# Mutating an antibody Fv against a bacterial DUF7689 domain

Let's begin with the surface our binder covers. It belongs to a bacterial DUF7689 domain-containing protein, and it takes in one face of a helix, a largely hydrophobic stretch of strand, and loops with many polar and charged side chains. Nothing here is measured: the structures and the effects on binding are all predictions.

The target sequence: MHTFFPMLQSSAYKVTSPATIEYNCIAWAAGDTETWWWPDPFDQYFWPLGILREETIDAFVKAFEFLGYTICRDANYETGYEKVAIYAKPDGRPTHAARQIDSEKWTSKIGRLEDIEHGINSLSGAIYGVPIVYMKRPKG

The starting Fv: VH: EVQLVQSGAEVKKPGASVKVSCKASGYNILLFFTYWVRQAPGQGLEWIGEILSYQGDTNFNEKFKSRATLTVDTSTSTAYLELSSLRSEDTAVYYCARPDDWEYWGQGTLVTVSS VL: DIQMTQSPSSLSASVGDRVTITCKASQNINKYLAWFQQKPGKAPKGLIRSEGSLNSGVPSRFSGSGSGTDFTLTISSLQPEDFATYYCQQDGDTTYTFGQGTKVEIK

Predicted complex (target, then binder):
């Protein structure tokens, strides 16, 4: 974990669920713990019907929009809302998504690894890049 | 590679309007906020406003709200700031930016307002 | 609008010095304050994001601290390329107010 996530080594994190191959970060953010979601070009993974199937920020935004999210400015906590962050490398390729818990903490599924609680930039680095798009929806 | 390239310097008379362009390359401008900031000679930074074209969201500094218009042309990947009813105190360098965690800035556009 | 007051307005320092710049908000902005560096004739450059982490490519000698209304930018060992003007910006509401700037000059 720390070898791939150097910022996580200097910050607190907490494992919240065991490793599994049944779902990934997008599926988990959608409340789906049984399906791997990815917009791969070979249609090997689930992707919502009618949503652009490509490994782009556009496709990720549309998937979360399908789940009731709208783009917002930042990671700042907003009472009454839940937020997600989409990570990308400098080339803009999406790599990961995280869900906001409170003003300090986010949770995510680390690929096929454990769900963890972490800071918004604790996963920044060579594998996930940085968070570049934030989206929110009303809690409900 | 992400770049923001702004239009060239302009000289305007009081009461005129100016339209500064900011051409984005290397990303889909529709999905990101574009930020506008200015800096008068020898002065600090002043936030003007922001636009997110995907959702039609705009936010303005109240000081500029009645005179500033922000637009995005997604077909040319270009953001625009239009400032009307120019005054001498509007003389400044105007910057566009994408303010996310990778943060990118345009090179600045000098607008000079003089009689 | 939330007002941001930086101190000092300017300072002179030598290479290797520890430099501290403060920023005070007129109301509680939690931790949502960013720091920018600007060199003459150049666009501003983000140093520290509103959650306190460094922007990509920013040297570790830069650090930010504080919450509520009082915030500090620290440069642990000033380098020649650090002579610039520094701005704080609140990110706690939709007005994004900047401080007036702190000019760091070579002694």
């Amino acid at each position: 974990m720390h070898t791939f996530f150097p910022m996580l080594q200097s910050s607190a994190y907490k494992v919240t669920s065991p490793a599994t191959i049944e779902y990934n970060c997008i599926a988990w953010a959608a409340g789906d713990t049984e399906t791997w979601w990815w917009p791969d070009p070979f249609d090997q993974y689930f992707w919502p019907l009618g949503i652009l199937r490509e490994e782009t920020i556009d496709a990720f935004v549309k998937a979360f929009e399908f789940l009731g999210y709208t783009i917002c400015r930042d990671a700042n906590y907003e009472t009454g809302y839940e937020k997600v962050a989409i990570y990308a490398k400098p080339d803009g390729r999406p790599t990961h998504a995280a869900r906001q818990i409170d003003s300090e903490k986010w949770t995510s599924k680390i690929g096929r690894l454990e769900d963890i609680e972490h800071g918004i930039n604790s996963l920044s680095g060579a594998i996930y890049g940085v968070p570049i798009v934030y989206m929110k929806r009303p809690k409900g | 590679e992400v770049q923001l390239v702004q239009s060239g310097a302009e000289v305007k008379k009081p009461g005129a309007s100016v339209k500064v362009s900011c051409k984005a390359s290397g990303y889909n401008i529709l999905l990101f906020f574009t930020y506008w900031v200015r800096q008068a000679p020898g002065q600090g930074l002043e936030w003007i406003g922001e636009i997110l074209s995907y959702q039609g969201d705009t936010n303005f500094n109240e000081k500029f709200k009645s005179r500033a218009t922000l637009t995005v042309d997604t077909s040319t990947s270009t953001a625009y700031l239009e400032l009307s009813s120019l005054r001498s105190e509007d003389t400044a360098v105007y910057y566009c930016a994408r303010p996310d965690d990778w943060e990118y800035w345009g090179q600045g556009t000098l607008v000079t307002v003089s009689s | 609008d939330i007002q941001m007051t930086q101190s000092p307005s300017s300072l002179s320092a030598s290479v290797g010095d520890r430099v501290t710049i403060t920023c005070k908000a007129s109301q509680n902005i939690n931790k949502y304050l960013a720091w920018f560096q600007q060199k003459p004739g150049k666009a501003p450059k983000g140093l520290i994001r509103s959650e306190g982490s460094l922007n990509s490519g920013v040297p570790s000698r830069f650090s930010g601290s504080g919450s509520g209304t009082d915030f500090t930018l620290t440069i642990s060992s000033l380098q020649p390329e650090d002579f610039a003007t520094y701005y704080c910006q609140q990110d706690g509401d939709t007005t994004y107010t900047f401080g007036q700037g702190t000019k760091v000059e070579i002694k």

Numbering runs sequentially along each chain, without an antibody scheme. Binder residues are marked VH or VL, and unmarked residues are the target's. Each candidate is built on the current lead, the best design so far, and compared with it.

Candidate 1. We start with VH N28Q and VL Y32R. VH N28, in CDR-H1, hydrogen-bonds to D58, while VL Y32, in CDR-L1, rests against N76. Probably, the pair leaves the binder holding the target far less tightly, so it is dropped. No reliable pose emerges, and we cannot tell which mutation is responsible.

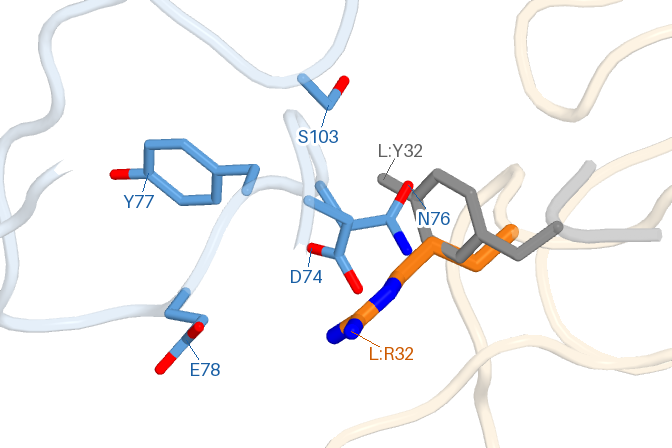
VL Y32R near target D74, N76 and Y77, with the old side chain gray, the new one orange and target residues blue. Each close-up shows one of several predicted models, with close polar atoms joined by dashes; only those that persist from model to model count as bonds in the text.

Candidate 2. Next is VL Y32L/Y96F. VL Y32 touches N76, and VL Y96, in CDR-L3, both lies against R73 and hydrogen-bonds to it. After these mutations the predicted affinity is lower, and the lead stays. Both replacements keep their packing, but phenylalanine has no hydroxyl to offer R73. That lost bond may be the cost, though the leucine could share the blame.

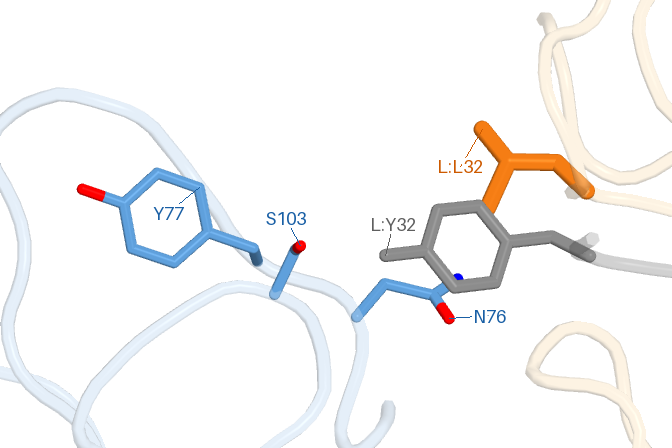
VL Y32L beside target N76, Y77 and S103.

Candidate 3. Now we take VH F32N/D100L with VL Y32N/S53G. VH F32 sits on I132 and V133, VH D100 touches I132, VL Y32 meets N76, and VL S53 hydrogen-bonds to N121. The prediction is a poorer binder than the current lead, and we set it aside. The pose shifts. VH L100 reaches I132 and Y134, and VL N32 bonds to the Y77 backbone, but VH N32 and VL G53 lose steady contact, as does CDR-H1 with D58. Those losses plausibly outweigh the gains.

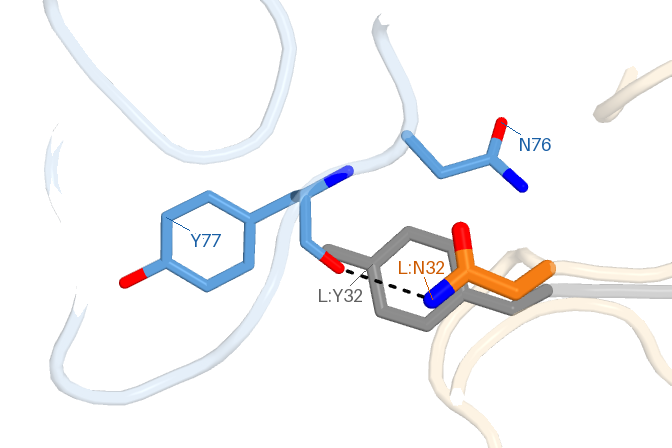
VL Y32N near target N76 and Y77, with the old binder laid onto the new pose.

Candidate 4. Here we examine VH E50S with VL Y32E/D91N/D93K. VH E50 grazes R73, VL Y32 contacts N76, and VL D93 has no steady partner. VL D91 bonds to N76 through its backbone, with its negative charge close to D74. Predicted binding is greatly diminished, and nothing carries forward. No dependable pose is found, though removing two acids and adding a lysine might suit the positive R73 poorly.

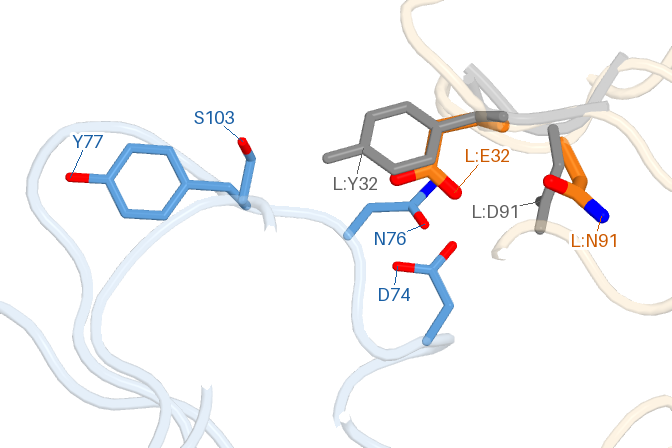
VL Y32E/D91N laid onto the earlier pose, near target D74, N76 and Y77.

Candidate 5. Consider VH F32K with VL D91L, replacing the ring on I132 and V133 and the aspartate whose backbone bonds to N76. Probably, this leaves the binder gripping less tightly, so the lead holds. The lysine touches I132 and bonds to its backbone but gives up V133. The leucine only brushes R73 and N76, and CDR-H3 loses some packing. Thinner cover over the hydrophobic strand is one likely reason.

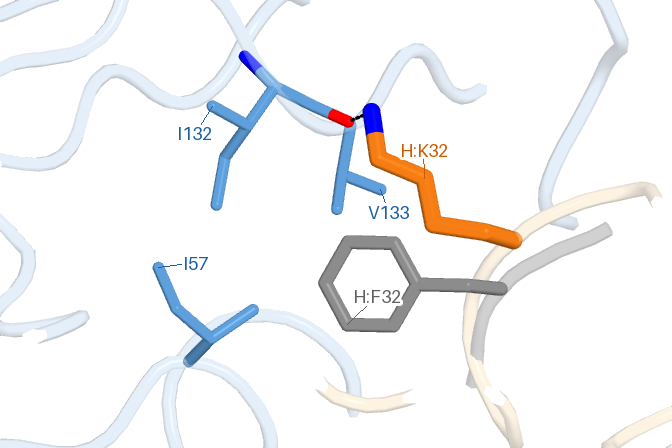
VH F32K beside target I57, I132 and V133.

Candidate 6. VH D101Y changes a CDR-H3 aspartate that lies on V130 and P131 and hydrogen-bonds to Y134. After this mutation the predicted affinity is higher, and we have a new lead. The tyrosine keeps the packing, although the Y134 bond goes and VH W102 leaves G129. Valine and proline offer a nonpolar surface, which presumably suits a ring better than a carboxylate that is costly to strip of water.

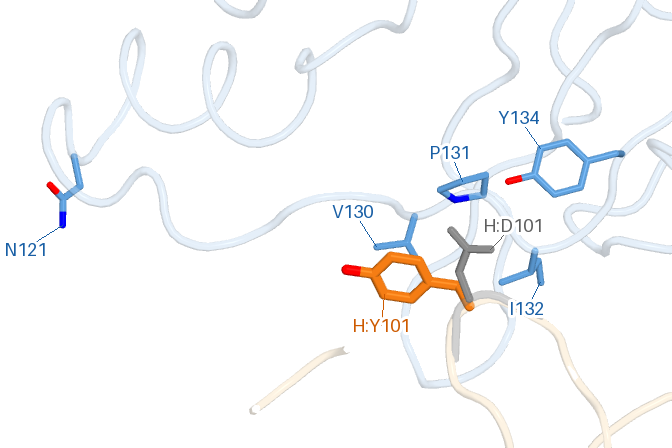
VH D101Y among target V130, P131 and Y134.

Candidate 7. We turn to VH F32L/D100A. VH F32 covers I132 and V133, while VH D100 now only skims I132. The result is predicted to be a far poorer binder than the current lead, and is discarded. With no trustworthy pose, we can only suspect that leucine, hydrophobic as it is, cannot stand in for the broad ring.

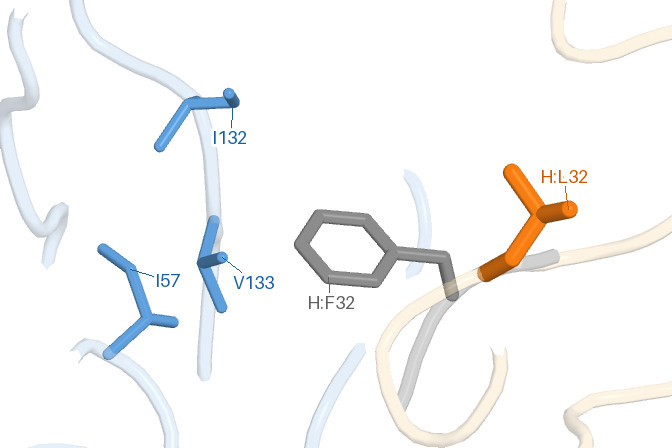
VH F32L near target I57, I132 and V133.

Candidate 8. Here we examine VL Y32T alone, at the tyrosine resting on N76. Modelled binding is diminished, so the tyrosine stays. Threonine makes no steady contact. VL K31 moves against N76 and VL D91 forms a salt bridge with R73, but the backbone bond to N76 disappears, along with packing on C72 and P131. The tyrosine seems to supply both reach and support for the surrounding interface.

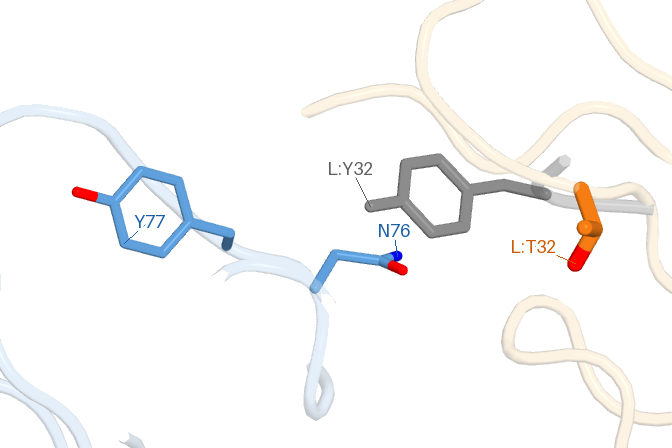
VL Y32T beside target N76 and Y77.

Candidate 9. This one combines VH L52F/D100E/Y101W with VL Y32F. In that order, the old residues touch I71, the edge of I132, V130 and P131, and N76. Probably, the combination leaves binding much weaker, and we keep the lead. It yields no credible pose. Three side chains grow at once, so crowding is conceivable, but none can be singled out.

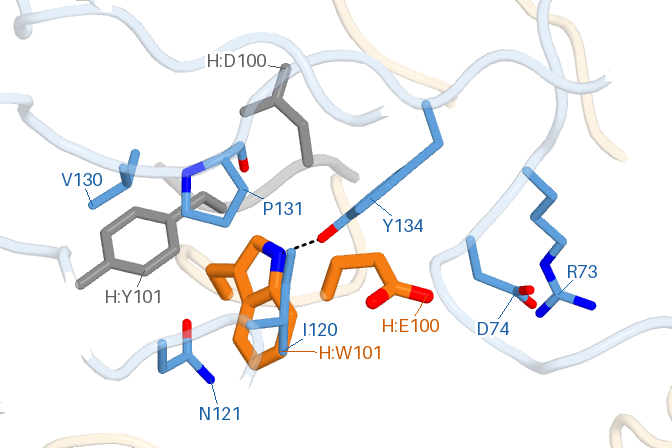
VH D100E/Y101W near target N121, V130, P131 and Y134.

Candidate 10. Now for VH E50Y and VL D93N. In the current lead, VH E50 forms a salt bridge with R73, and the VL D93 backbone bonds to that same arginine. After these mutations the computed affinity is far lower, and both are dropped. The pose is too uncertain to read, but losing two negative charges beside an arginine is a reasonable suspect.

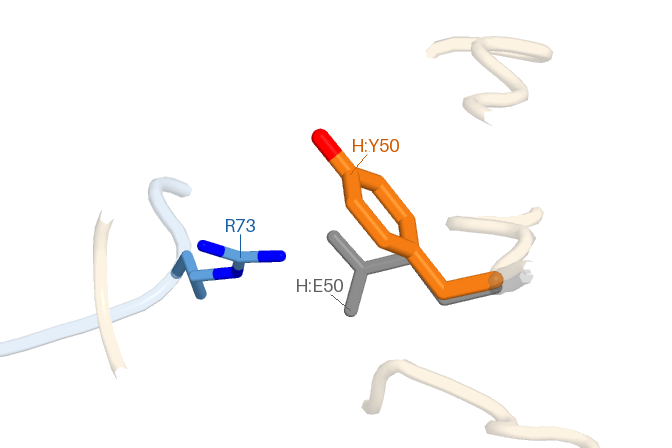
VH E50Y laid onto the earlier pose, beside target R73.

Candidate 11. VL D91S/T95M alters CDR-L3, where VL D91 bonds to N76 through its backbone and VL T95 lightly touches R73. The prediction is a better binder, which becomes the current lead. Serine keeps the backbone bond, methionine still only grazes R73, and VH E50 gains packing against that arginine. Removing a negative charge near D74 may help, although the two mutations are never separated.

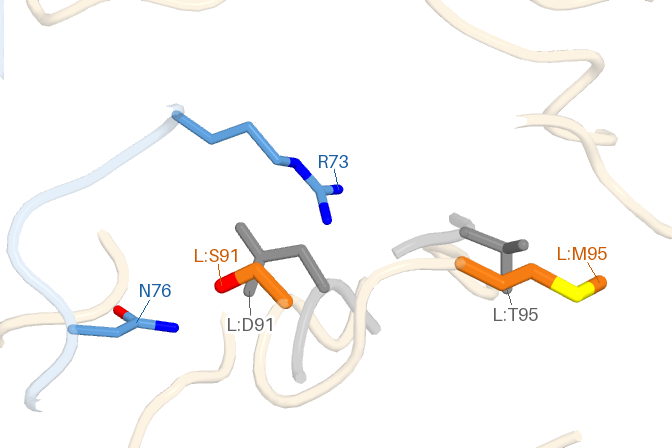
VL D91S/T95M beside target R73 and N76.

Candidate 12. Here we examine VH L52I/S53A/D100G with VL T94N. VH L52 lies on I71, VH S53 has no steady contact, VH D100 skims I132, and the VL T94 backbone bonds to R73. Predicted binding is enhanced, and the whole set carries forward. Of the new residues, only the isoleucine holds a steady contact, still with I71. Elsewhere, VH F33 gains I71, and VH Y35 and VH P99 close on R73, which loses its bonds to the CDR-L3 backbone and its packing with VH E50. The loops may simply settle better, and no one mutation earns the credit.

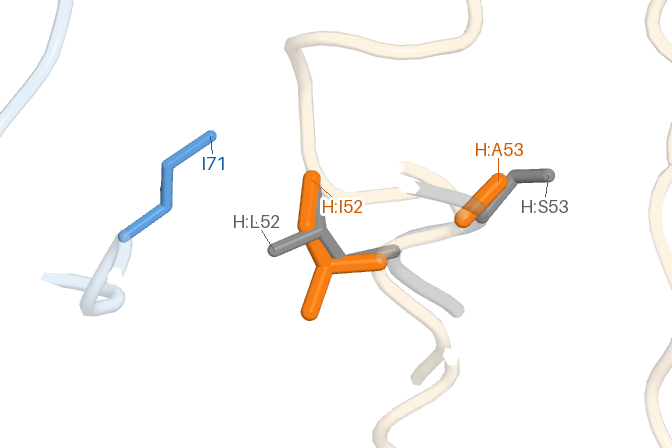
VH L52I/S53A beside target I71.

Candidate 13. VL S91N replaces a serine that now bonds to N76 through both backbone and side chain. Probably, it leaves the binder holding on about as tightly, so we stay with serine. Asparagine keeps only the backbone bond. R73 regains its bond to VL D93 while losing VH Y35 and VH P99. Apparently either small, neutral, polar residue will serve.

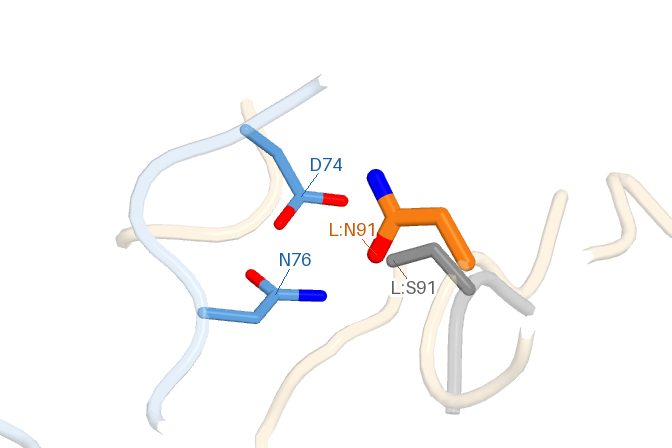
VL S91N near target D74 and N76.

Candidate 14. Next comes VH Y54R/Y101K. VH Y54 lies across V61, E65 and I71 and hydrogen-bonds to E65, while VH Y101 now covers N121, S124, V130 and P131. After these mutations the predicted affinity is lower, and both tyrosines stay. The arginine makes salt bridges with D58 and E65, but leaves I71 and approaches the positive K62. The lysine bonds to N121 and touches V130, giving up S124 and P131. Charged contacts appear not to repay the lost aromatic packing.

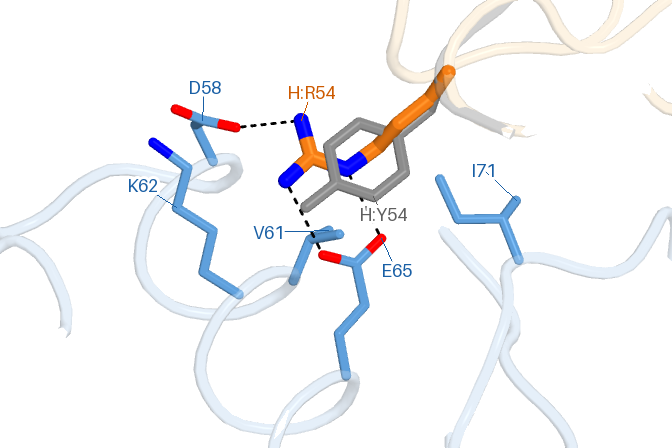
VH Y54R among target D58, V61, K62, E65 and I71.

Candidate 15. With VH F32M/E50W, we change the ring on I132 and V133 and the glutamate paired with R73. We predict a far poorer binder than the current lead, and leave it behind. No convincing pose appears. Tryptophan cannot form the salt bridge and methionine lacks the flat ring, so either could matter.

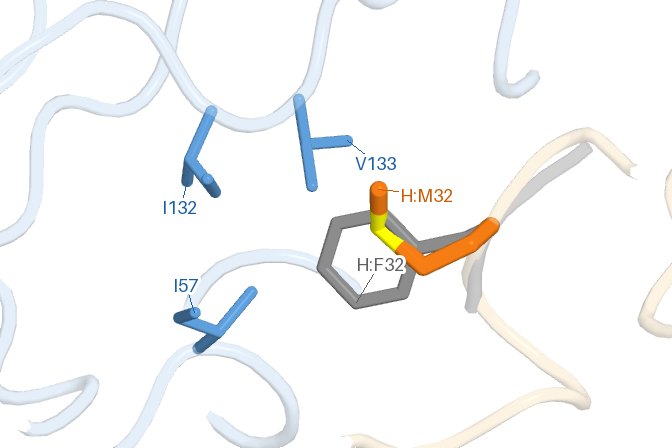
VH F32M laid onto the earlier pose, near target I57, I132 and V133.

Candidate 16. Here we examine VH I52P/P99A with VL R49I/S53L. VH I52 contacts I71, VH P99 contacts R73, and both VL residues just brush N121. Computed binding is sharply diminished, so the lead stands. VL L53 now packs against N121, and VL I49 still brushes it. Both new VH residues lose contact, however, and VH Y54 lets go of V61, I71 and its bond to E65. Proline may distort CDR-H2, though it is not tested alone.

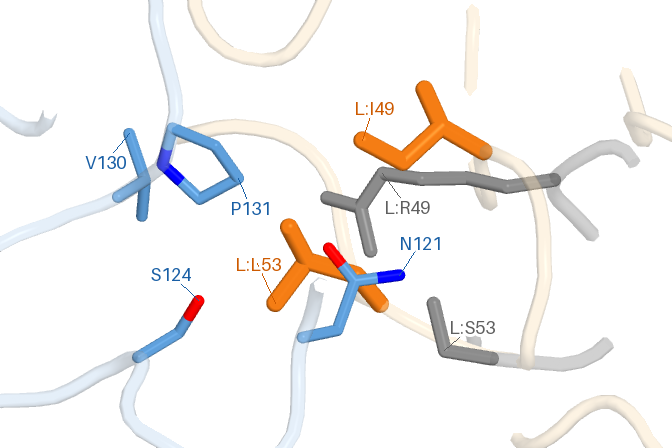
VL R49I/S53L near target N121, S124, V130 and P131.

Candidate 17. We revisit VL Y32L/Y96F on the current lead. VL Y32 rests on N76 and now also bonds to the Y77 backbone, while VL Y96 packs against and bonds to R73. Probably, the pair again leaves binding weaker, and it is not kept. The packing survives, but both hydrogen bonds vanish, as does the VL S91 backbone bond to N76. This suggests that these polar loops reward more than hydrophobic contact.

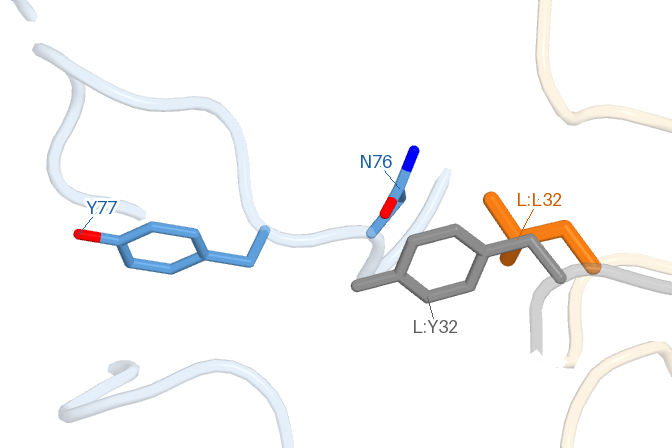
VL Y32L beside target N76 and Y77.

The best design overall is candidate 12, carrying VH L52I/S53A/D100G/D101Y and VL D91S/T94N/T95M. Its modelled interface is confident, and it is predicted to bind far better than the starting Fv.

Its sequence: VH: EVQLVQSGAEVKKPGASVKVSCKASGYNILLFFTYWVRQAPGQGLEWIGEIIAYQGDTNFNEKFKSRATLTVDTSTSTAYLELSSLRSEDTAVYYCARPGYWEYWGQGTLVTVSS VL: DIQMTQSPSSLSASVGDRVTITCKASQNINKYLAWFQQKPGKAPKGLIRSEGSLNSGVPSRFSGSGSGTDFTLTISSLQPEDFATYYCQQSGDNMYTFGQGTKVEIK

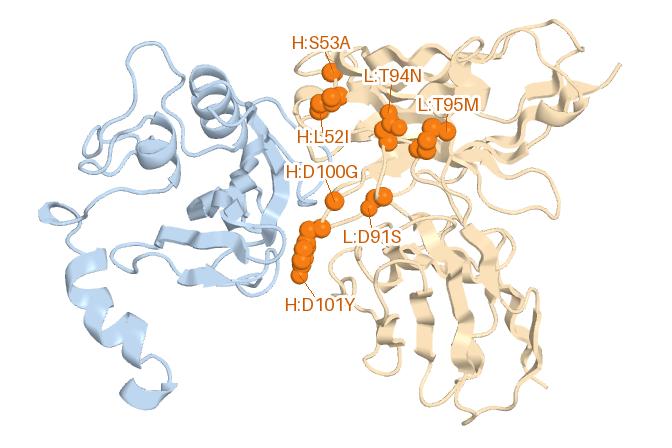
The final complex, with the target pale blue, the binder pale orange and side chains that differ from the start as orange spheres.

So what does this target want? On the hydrophobic strand, the predictions favor aromatic cover: VH F32 on I132 and V133, VH Y101 on V130 and P131, and VH W102 reaching from V130 and I132 to K89 and P90. Along the helix and I71, they favor VH L31, VH F33, a branched hydrophobic residue at VH 52, and VH Y54 with its bond to E65.

The loops call for polar partners. R73 takes a salt bridge from VH E50 and a hydrogen bond from VL Y96. N76 pairs with VL Y32 and a neutral serine or asparagine at VL 91. At the rim, VL K31 meets E104 and VL E51 meets N121.

The predictions argue against shortening VL Y32, removing the acid at VH 50, or trading interface rings for charged or aliphatic side chains. Hold most of that advice loosely, because only the gain from VH D101Y, the loss from VL Y32T and the tolerance of VL S91N come from mutations tested alone.